# Mutating a minibinder against a Spirosomataceae globin domain

The starting design was a three-helix minibinder of 71 residues, modelled against a globin domain-containing protein from Spirosomataceae.

Target sequence: MDARQILIIKHSWSYILLQSGQMEQMSALFYKTLFLDFPALKTLFHNDLAAQTRKFTDMMTFLVAHLQFPDELEGEMRALAQRHVAYGVHAVDYDLVGSVLLKTLARLLSERWTLELQTAWQTLYQTLSNAMQYNARQIL

Starting binder: MTEEERRRLRRILREARRRFRQYKREAEESGNYAPFDPEFGIFFGPPFIFAFKAADSDDFEDLVDNFLDLD

Backbone model:
């Protein structure tokens, strides 16, 4: 990822954070889309949607804040990949979640969702997905 | 971006850090990390949530300053 891509990702996420109610809308769209694509996951969630929305928002905010410090994340990515392998998370699951995230951002940002912004978010997600799958393969 | 918006974003990031530290403590106390707790269901495979441990980073104010470095 280059500095321009990082900047427009930070800008788009900051815009969402500053808009009243948009994080709740983003989370609702994400979960709706996820459960349409993966109905079996629905039984894993409790009725506390506000807590789930806050956790999603916090994790995305922290990820975006770390975009310029990738080396600090690598050790934690290995530990996380090990747990995912132990619980049977597969490479296709990462691709499906990524597609849901991109669809959600496109719907929320609407006319602000440019090709440049889509490419930046797609590059971010693919970079993280590749690192997770690389670390998972090192276990096998 | 206005100075008011900058202060609001700084507050948002600090609140997110406090909640991340709480989420981590809850997982450690229960011993339940399976697959990021059902309440973290979006994490069953998403690589973008790997910042979980960074919430305990001594460099948090640097992260805030970097995030706020917007045009």
């Amino acid at each position: 990822m280059d500095a321009r891509q990082i900047l427009i990702i930070k800008h788009s996420w900051s815009y969402i954070l500053l808009q009243s109610g948009q994080m709740e809308q983003m989370s609702a769209l994400f979960y709706k889309t996820l459960f349409l694509d993966f109905p079996a996951l629905k039984t894993l969630f409790h009725n506390d949607l506000a807590a789930q929305t806050r956790k999603f928002t916090d994790m995305m905010t922290f990820l975006v804040a770390h975009l310029q410090f990738p080396d600090e994340l690598e050790g934690e990515m290995r530990a996380l990949a090990q747990r995912h392998v132990a619980y049977g998370v597969h490479a296709v699951d990462y691709d499906l979640v990524g597609s849901v995230l991109l669809k959600t951002l496109a719907r929320l940002l609407s006319e602000r969702w440019t090709l440049e912004l889509q490419t930046a978010w797609q590059t971010l997600y693919q970079t993280l997905s590749n690192a997770m799958q690389y670390n998972a393969r090192q276990i096998l | 971006m206005t100075e008011e918006e900058r202060r609001r974003l700084r507050r948002i990031l600090r609140e997110a850090r406090r909640r991340f530290r709480q989420y981590k403590r809850e997982a450690e106390e229960s011993g339940n990390y399976a697959p990021f707790d059902p309440e973290f269901g979006i994490f069953f495979g998403p690589p973008f949530i790997f910042a979980f441990k960074a919430a305990d980073s001594d460099d948090f104010e640097d992260l805030v300053d970097n995030f706020l470095d917007l045009d």

The binder's first helix ran from the target's Leu17 and Leu18 to Asp58 and Phe62. A long loop reached the target's Lys55 and Tyr87, the second helix lay against Phe62 and Glu76, and the third helix and tail covered Lys10, Ser14 and Ala65.

Each round mutated the running best and was compared with it. Every structure here, and every gain, loss or tie, was computed rather than measured.

## Round 1: A51I

A51I weakened the modelled interaction. Ala51, in the binder's second helix, rested against the target's Phe62. Isoleucine kept that contact and reached His66 too, but its rigid branching may have been hard to accommodate. Alanine stayed.

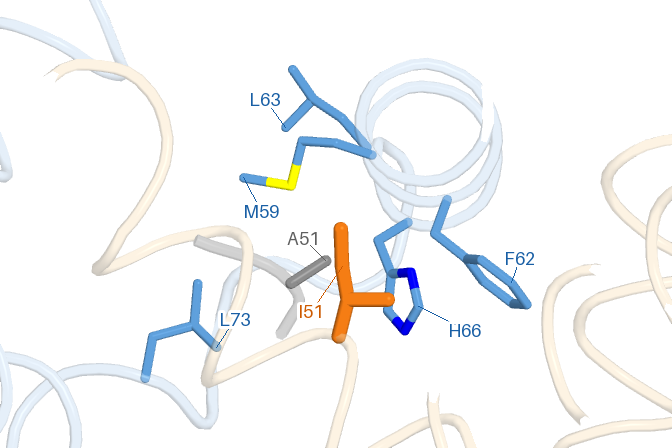
A51I near target Met59, Phe62 and His66, with the old side chain gray, the new one orange and target residues blue. Here and below, any dashes link polar atoms that lie close in one sampled model; the text follows the consensus of the predictions, so the two can differ.

## Round 2: F48H

F48H left the prediction about level and was not kept. The binder's Phe48 only grazed the target's Met59, and histidine found no lasting partner. Elsewhere, new contacts with the target's Lys55, Met60 and His84 may have offset losses along the binder's first helix.

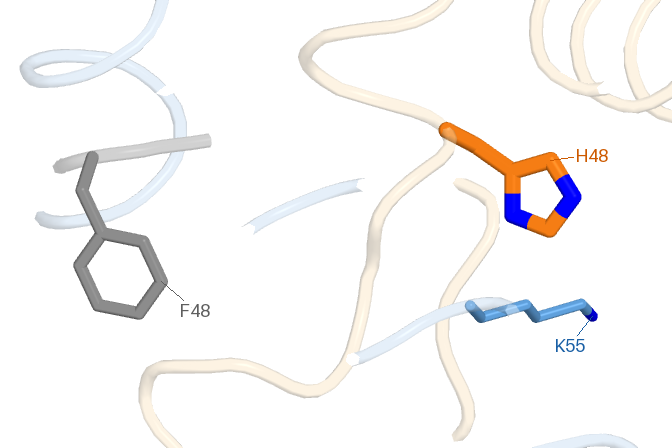
F48H near target Lys55, with the old binder laid onto the new pose.

## Round 3: F67L

F67L came out behind in the prediction. In the binder's third helix, Phe67 spanned the target's Trp13, Ser14, Leu17, Val64 and Ala65. Leucine held Val64 and Ala65 and picked up Lys10 but lost the rest, suggesting that it was too small for this largely nonpolar patch.

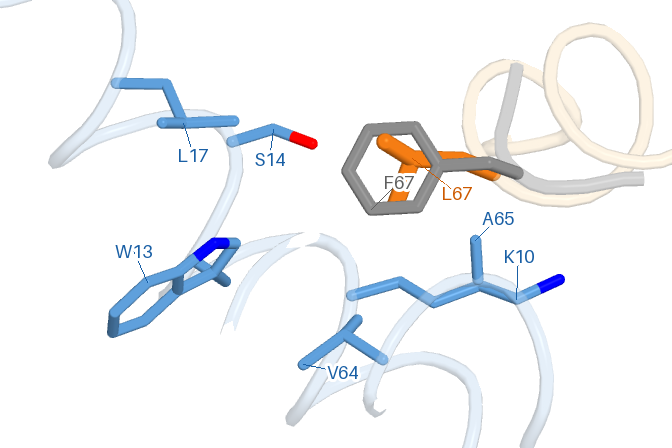
F67L among target Lys10, Trp13, Ser14, Leu17, Val64 and Ala65.

## Round 4: I42V/F67V

With I42V/F67V, the modelled interaction got weaker. Neither isoleucine nor valine at binder loop position 42 held on to the target, while Val67 reached only the target's Ala65. Losing the ring is a plausible cause, although the pair was not separated.

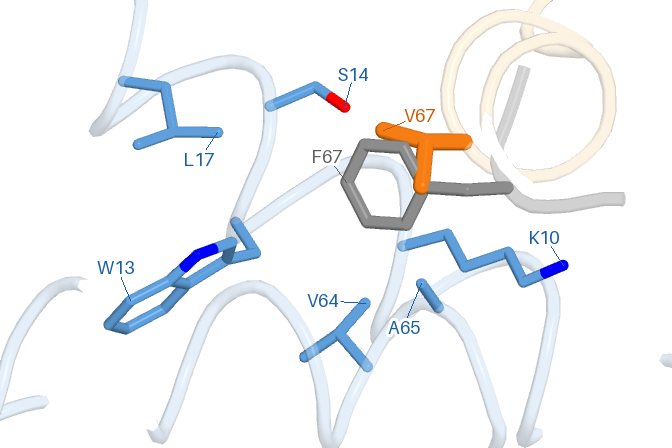
F67V near target Trp13, Leu17, Val64 and Ala65.

## Round 5: L9F

L9F fell far behind in the prediction. Leu9, in the binder's first helix, had nestled against the target's Ser14, Leu17 and Leu18. The mutant could not be placed reliably, so crowding by the larger ring remains a guess.

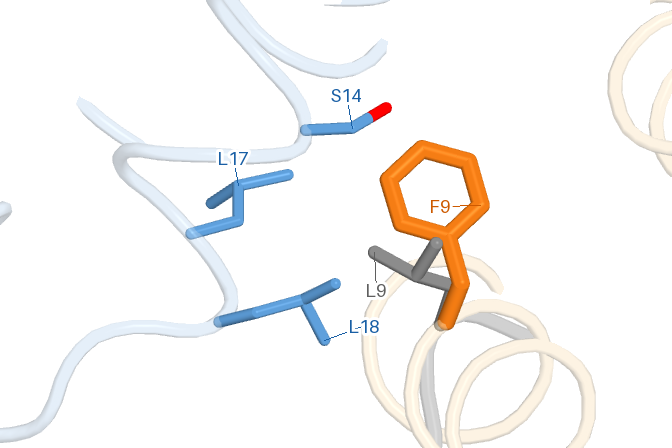
L9F beside target Ser14, Leu17 and Leu18.

## Round 6: F43A

F43A made little difference to the modelled interaction. In this pose, neither side chain at binder loop position 43 engaged the target consistently, though the binder's Ala34 lost touch with the target's Tyr87. Phenylalanine was retained.

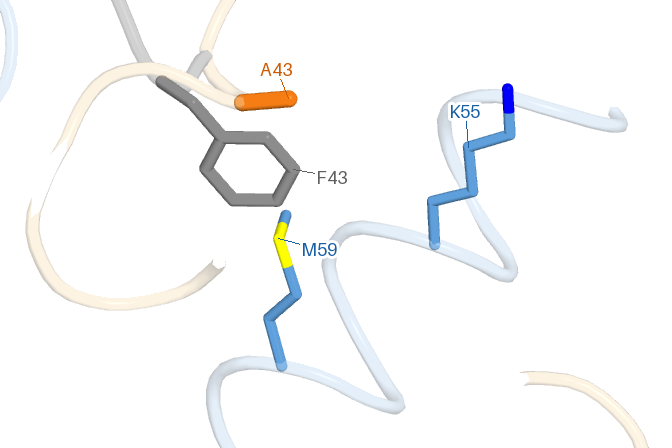
F43A with target Lys55 and Met59.

## Round 7: A51K

A51K roughly tied in the prediction, so the starting design remained the running best. The binder repositioned, and position 51 traded its contact with the target's Phe62 for a backbone hydrogen bond to Glu76. Other contacts formed at the target's Arg83 and Tyr125 and broke at Lys55 and Met59, apparently an even exchange.

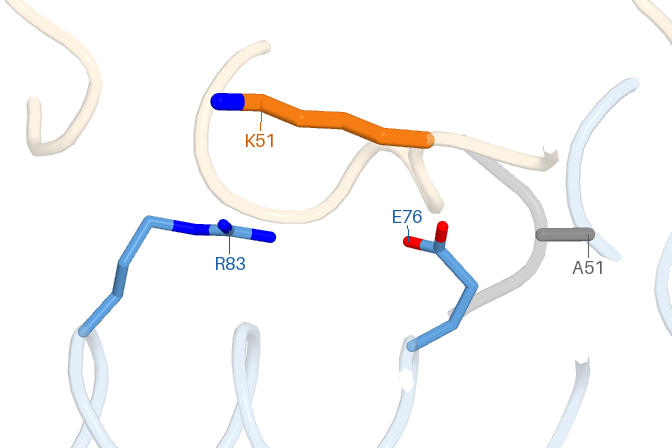
A51K near target Glu76 and Arg83, with the old binder laid onto the new pose.

## Round 8: I42P

I42P strengthened the modelled interaction and became the running best. Isoleucine had no stable partner, and proline merely brushed the target's Val89. However, the binder resettled, bringing its Pro46, Pro47 and Phe48 against the target's Leu80, Met77 and Lys55, respectively, while giving up some contacts elsewhere. Proline restricts the backbone, so the gain probably came through the loop's shape.

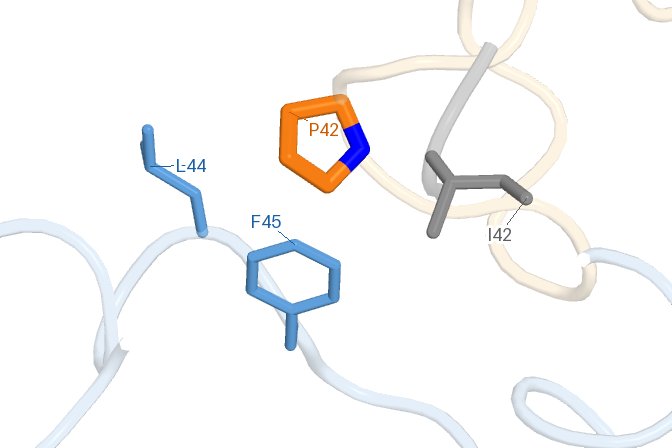
I42P near target Leu44 and Phe45, with the old binder laid onto the new pose.

## Round 9: K53R

K53R had no clear effect on the prediction. Lys53, in the binder's second helix, formed a salt bridge with the target's Glu76, and arginine did the same. Either positive side chain seemed adequate, and lysine stayed.

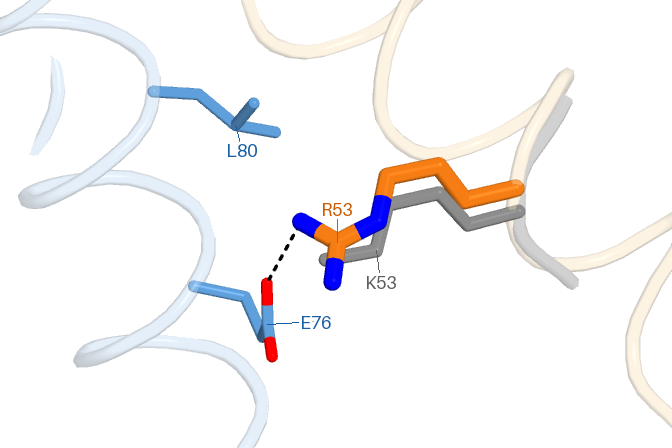
K53R beside target Glu76 and Leu80.

## Round 10: P46N/I49F

P46N/I49F made the modelled interaction weaker. In the second helix, the binder's Pro46 had touched the target's Leu80, Ala81 and Met132, and Ile49 had touched Leu80 and His84. The binder moved, leaving Asn46 without a regular partner and Phe49 against the target's Arg83. Lost hydrophobic packing may explain the decline, but neither mutation can be blamed alone.

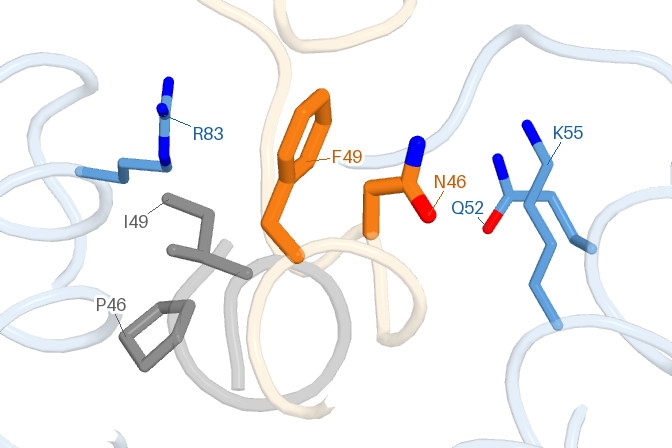
P46N/I49F with target Gln52, Lys55 and Arg83, the old binder laid onto the new pose.

## Round 11: F67Q

F67Q finished behind the running best in the prediction. Glutamine hydrogen-bonded to the target's Lys10 and Ser14 but gave up the ring's broad packing, and the binder's Asn66 and Asp69 lost backbone hydrogen bonds to Lys10. Like leucine and valine, it apparently covered too little nonpolar surface.

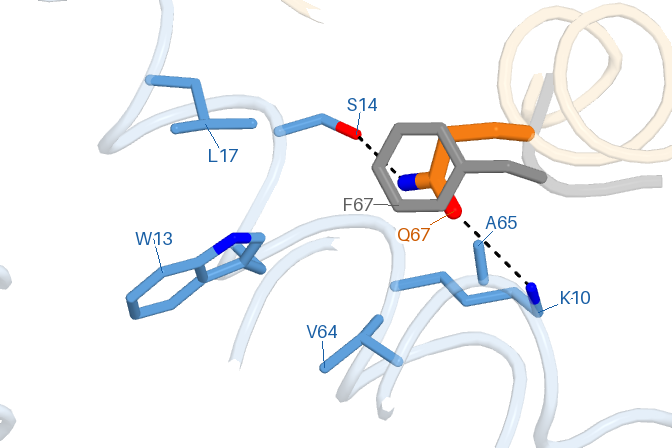
F67Q among target Lys10, Trp13, Ser14, Leu17, Val64 and Ala65.

## Round 12: L9E

The modelled interaction weakened with L9E. Glutamate still touched the target's Ser14 and Leu17 and added a hydrogen bond to Ser14, but it let go of Leu18. A charge probably sat poorly beside these leucines. Together with L9F, this suggested a preference for a medium-sized nonpolar side chain.

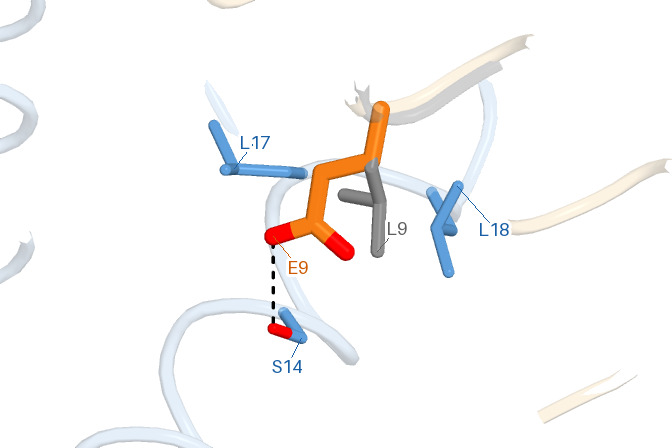
L9E beside target Ser14, Leu17 and Leu18.

## Round 13: R19Q

R19Q left the modelled interaction far weaker. Arg19, in the binder's first helix, had formed a salt bridge with the target's Asp58 while lying against the similarly charged Arg54. The mutant had no trustworthy placement, but the result suggests that the bridge outweighed any repulsion.

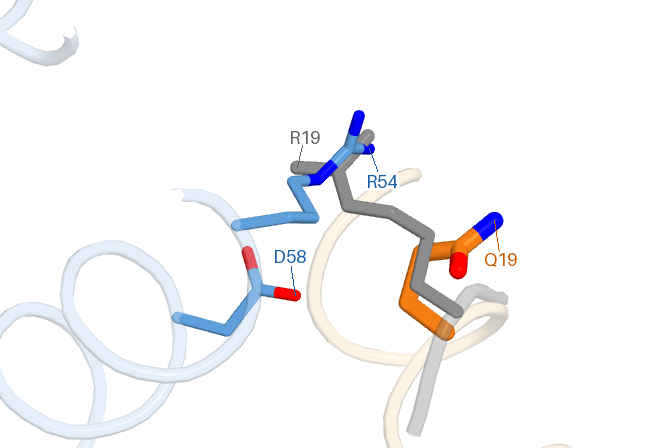
R19Q near target Arg54 and Asp58.

## Round 14: F50H

F50H lost ground in the prediction. From the second helix, the binder's Phe50 reached the target's Leu63, His66, Leu73, Glu76 and Met77. Histidine kept only His66 and Leu73, and the binder's Pro47 slipped off Met77 and Met132. The smaller, more polar ring probably filled this hydrophobic site less well.

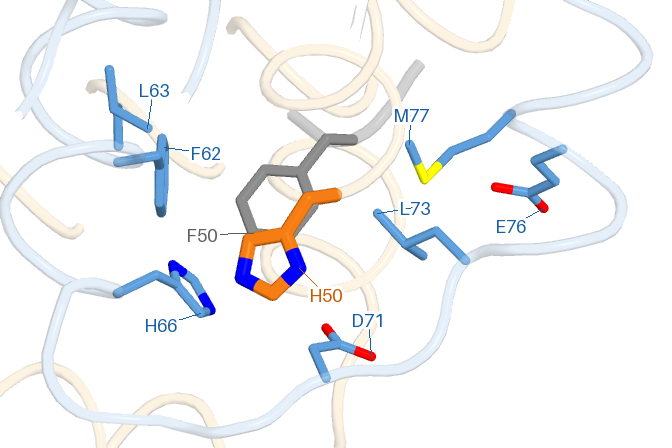
F50H among target Leu63, His66, Leu73, Glu76 and Met77.

## Round 15: P47F/L70M

P47F/L70M came out ahead in the prediction, and both mutations joined I42P in the running best. Phe47 kept proline's contacts with the target's Met59, Met77 and Met132 and extended to Leu63 and Leu128, a nonpolar cluster suited to a large ring. In the tail, Met70 preserved leucine's hold on the target's Lys10 and His11 and added Ser14.

Elsewhere, the binder's Phe43 gained a backbone hydrogen bond with the target's Leu44, and its Phe44 met Phe30 and Tyr31, while its Phe67 left Trp13 and Ser14. Neither mutation was tried alone, so the credit belongs to the pair.

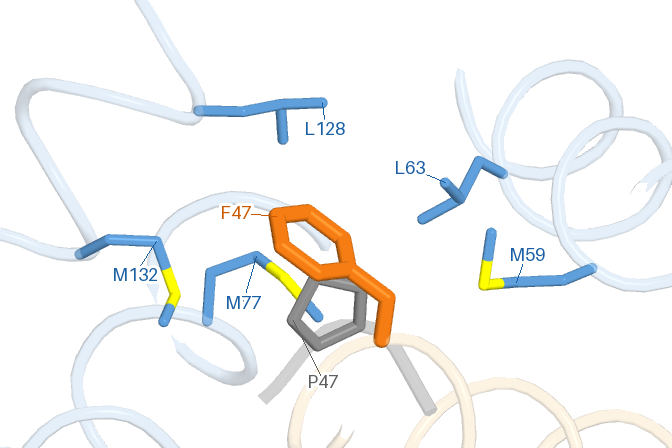
P47F among target Met59, Leu63, Met77, Leu128 and Met132.

## Round 16: P38S

P38S gave a weaker modelled interaction. The binder's Pro38 only skimmed the target's His46, and serine only skimmed Leu44. Yet the binder's Phe43 lost its backbone hydrogen bond, and its Phe44 left the target's Tyr31 and Phe45. Proline may have been holding the loop in a useful shape.

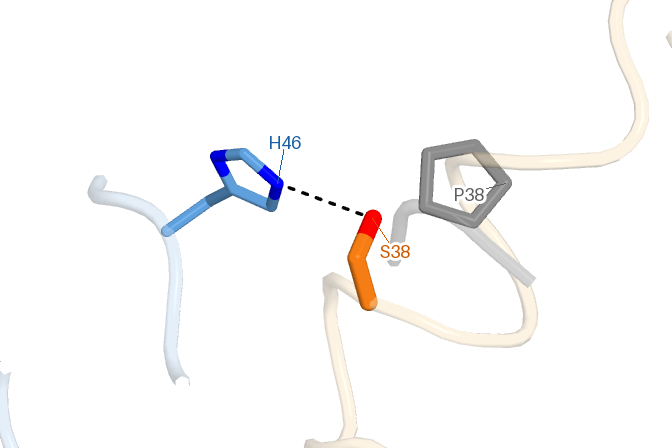
P38S near target His46, with the old binder laid onto the new pose.

## Round 17: F20M

F20M made the modelled interaction stronger and was carried forward. In the first helix, methionine retained phenylalanine's contacts with the target's Asp58 and Phe62 and added Met59. The binder's Tyr23 now hydrogen-bonded to Asp58, and its Arg17 reached Phe62, while its Ala16 withdrew from both. A flexible side chain may have let the helix settle more closely.

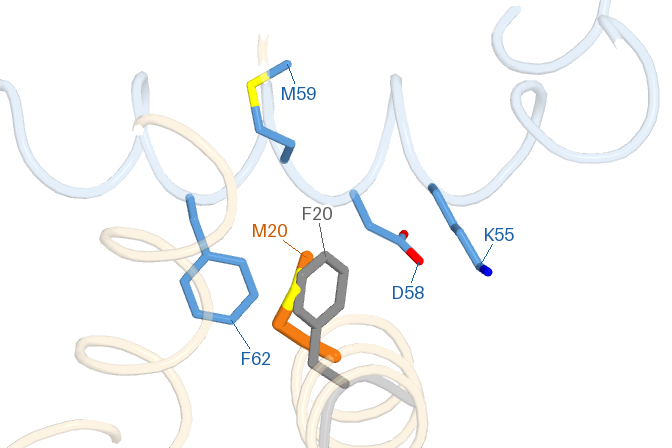
F20M beside target Lys55, Asp58, Met59 and Phe62.

## Round 18: E39I

E39I trailed in the prediction. Glu39, in the binder's loop, had made a salt bridge with the target's Lys55 and a backbone hydrogen bond to Gln52. Isoleucine lost both and made only glancing contact with the target's Phe45, and the binder's Pro42 and Phe43 came away from Leu44. The charge probably helped anchor the loop.

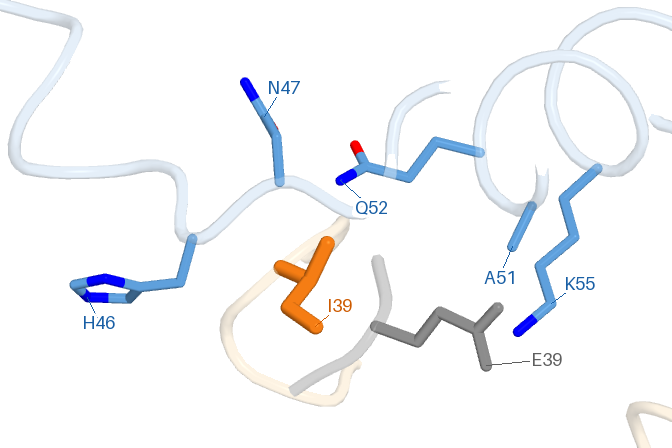
E39I near target His46, Gln52 and Lys55.

## Round 19: K53R

Retried on the newer running best, K53R again left the prediction essentially unchanged. Arginine preserved the salt bridge with the target's Glu76 but also lay near the positive Arg83. Lysine was kept.

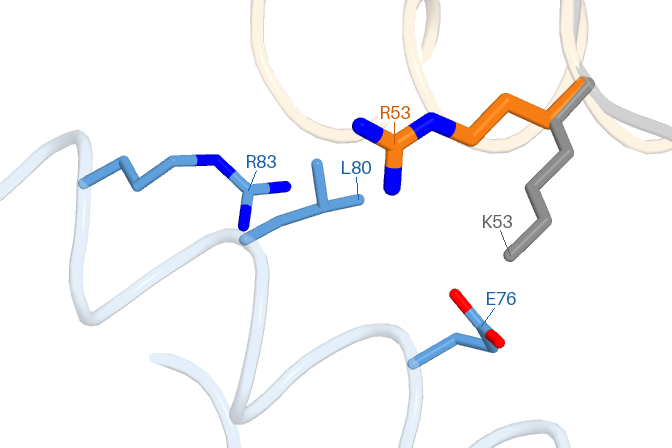
K53R beside target Glu76, Leu80 and Arg83.

## What this target wants from a binder

The best design overall carried F20M/I42P/P47F/L70M. It came out far ahead of the start in the prediction, with a confidently modelled interface.

Final binder: MTEEERRRLRRILREARRRMRQYKREAEESGNYAPFDPEFGPFFGPFFIFAFKAADSDDFEDLVDNFLDMD

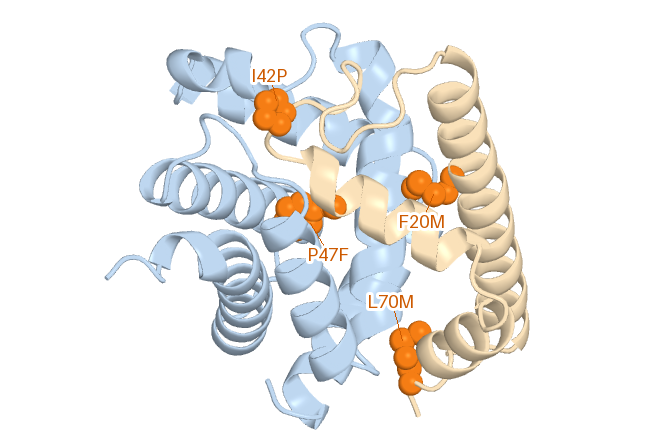
The final complex, with the target pale blue, the binder pale orange and side chains that differ from the start as orange spheres.

The predictions favored large hydrophobic side chains from the second helix: binder Phe50 against the target's Leu63, Leu73 and Met77, and Phe47, supported only together with Met70, against Met59, Leu128 and Met132. They also favored an aromatic ring at binder position 67, by the target's Val64 and Ala65. Size had to suit the site, however, with leucine preferred at binder position 9, methionine at 20, and nothing gained by enlarging Ala51.

Charges were favored where they had partners: binder Arg19 with the target's Asp58, Glu39 with Lys55, and either lysine or arginine at 53 with Glu76. Prolines at binder positions 38 and 42 were preferred, probably for shaping the loop. Binder Phe43 and Phe48 tolerated replacement only as tested in the starting design, and both lay in the final interface.

The predictions argued against trading hydrophobic packing for polar contacts, removing the salt bridges at binder positions 19 and 39, and putting a bulky ring at position 9.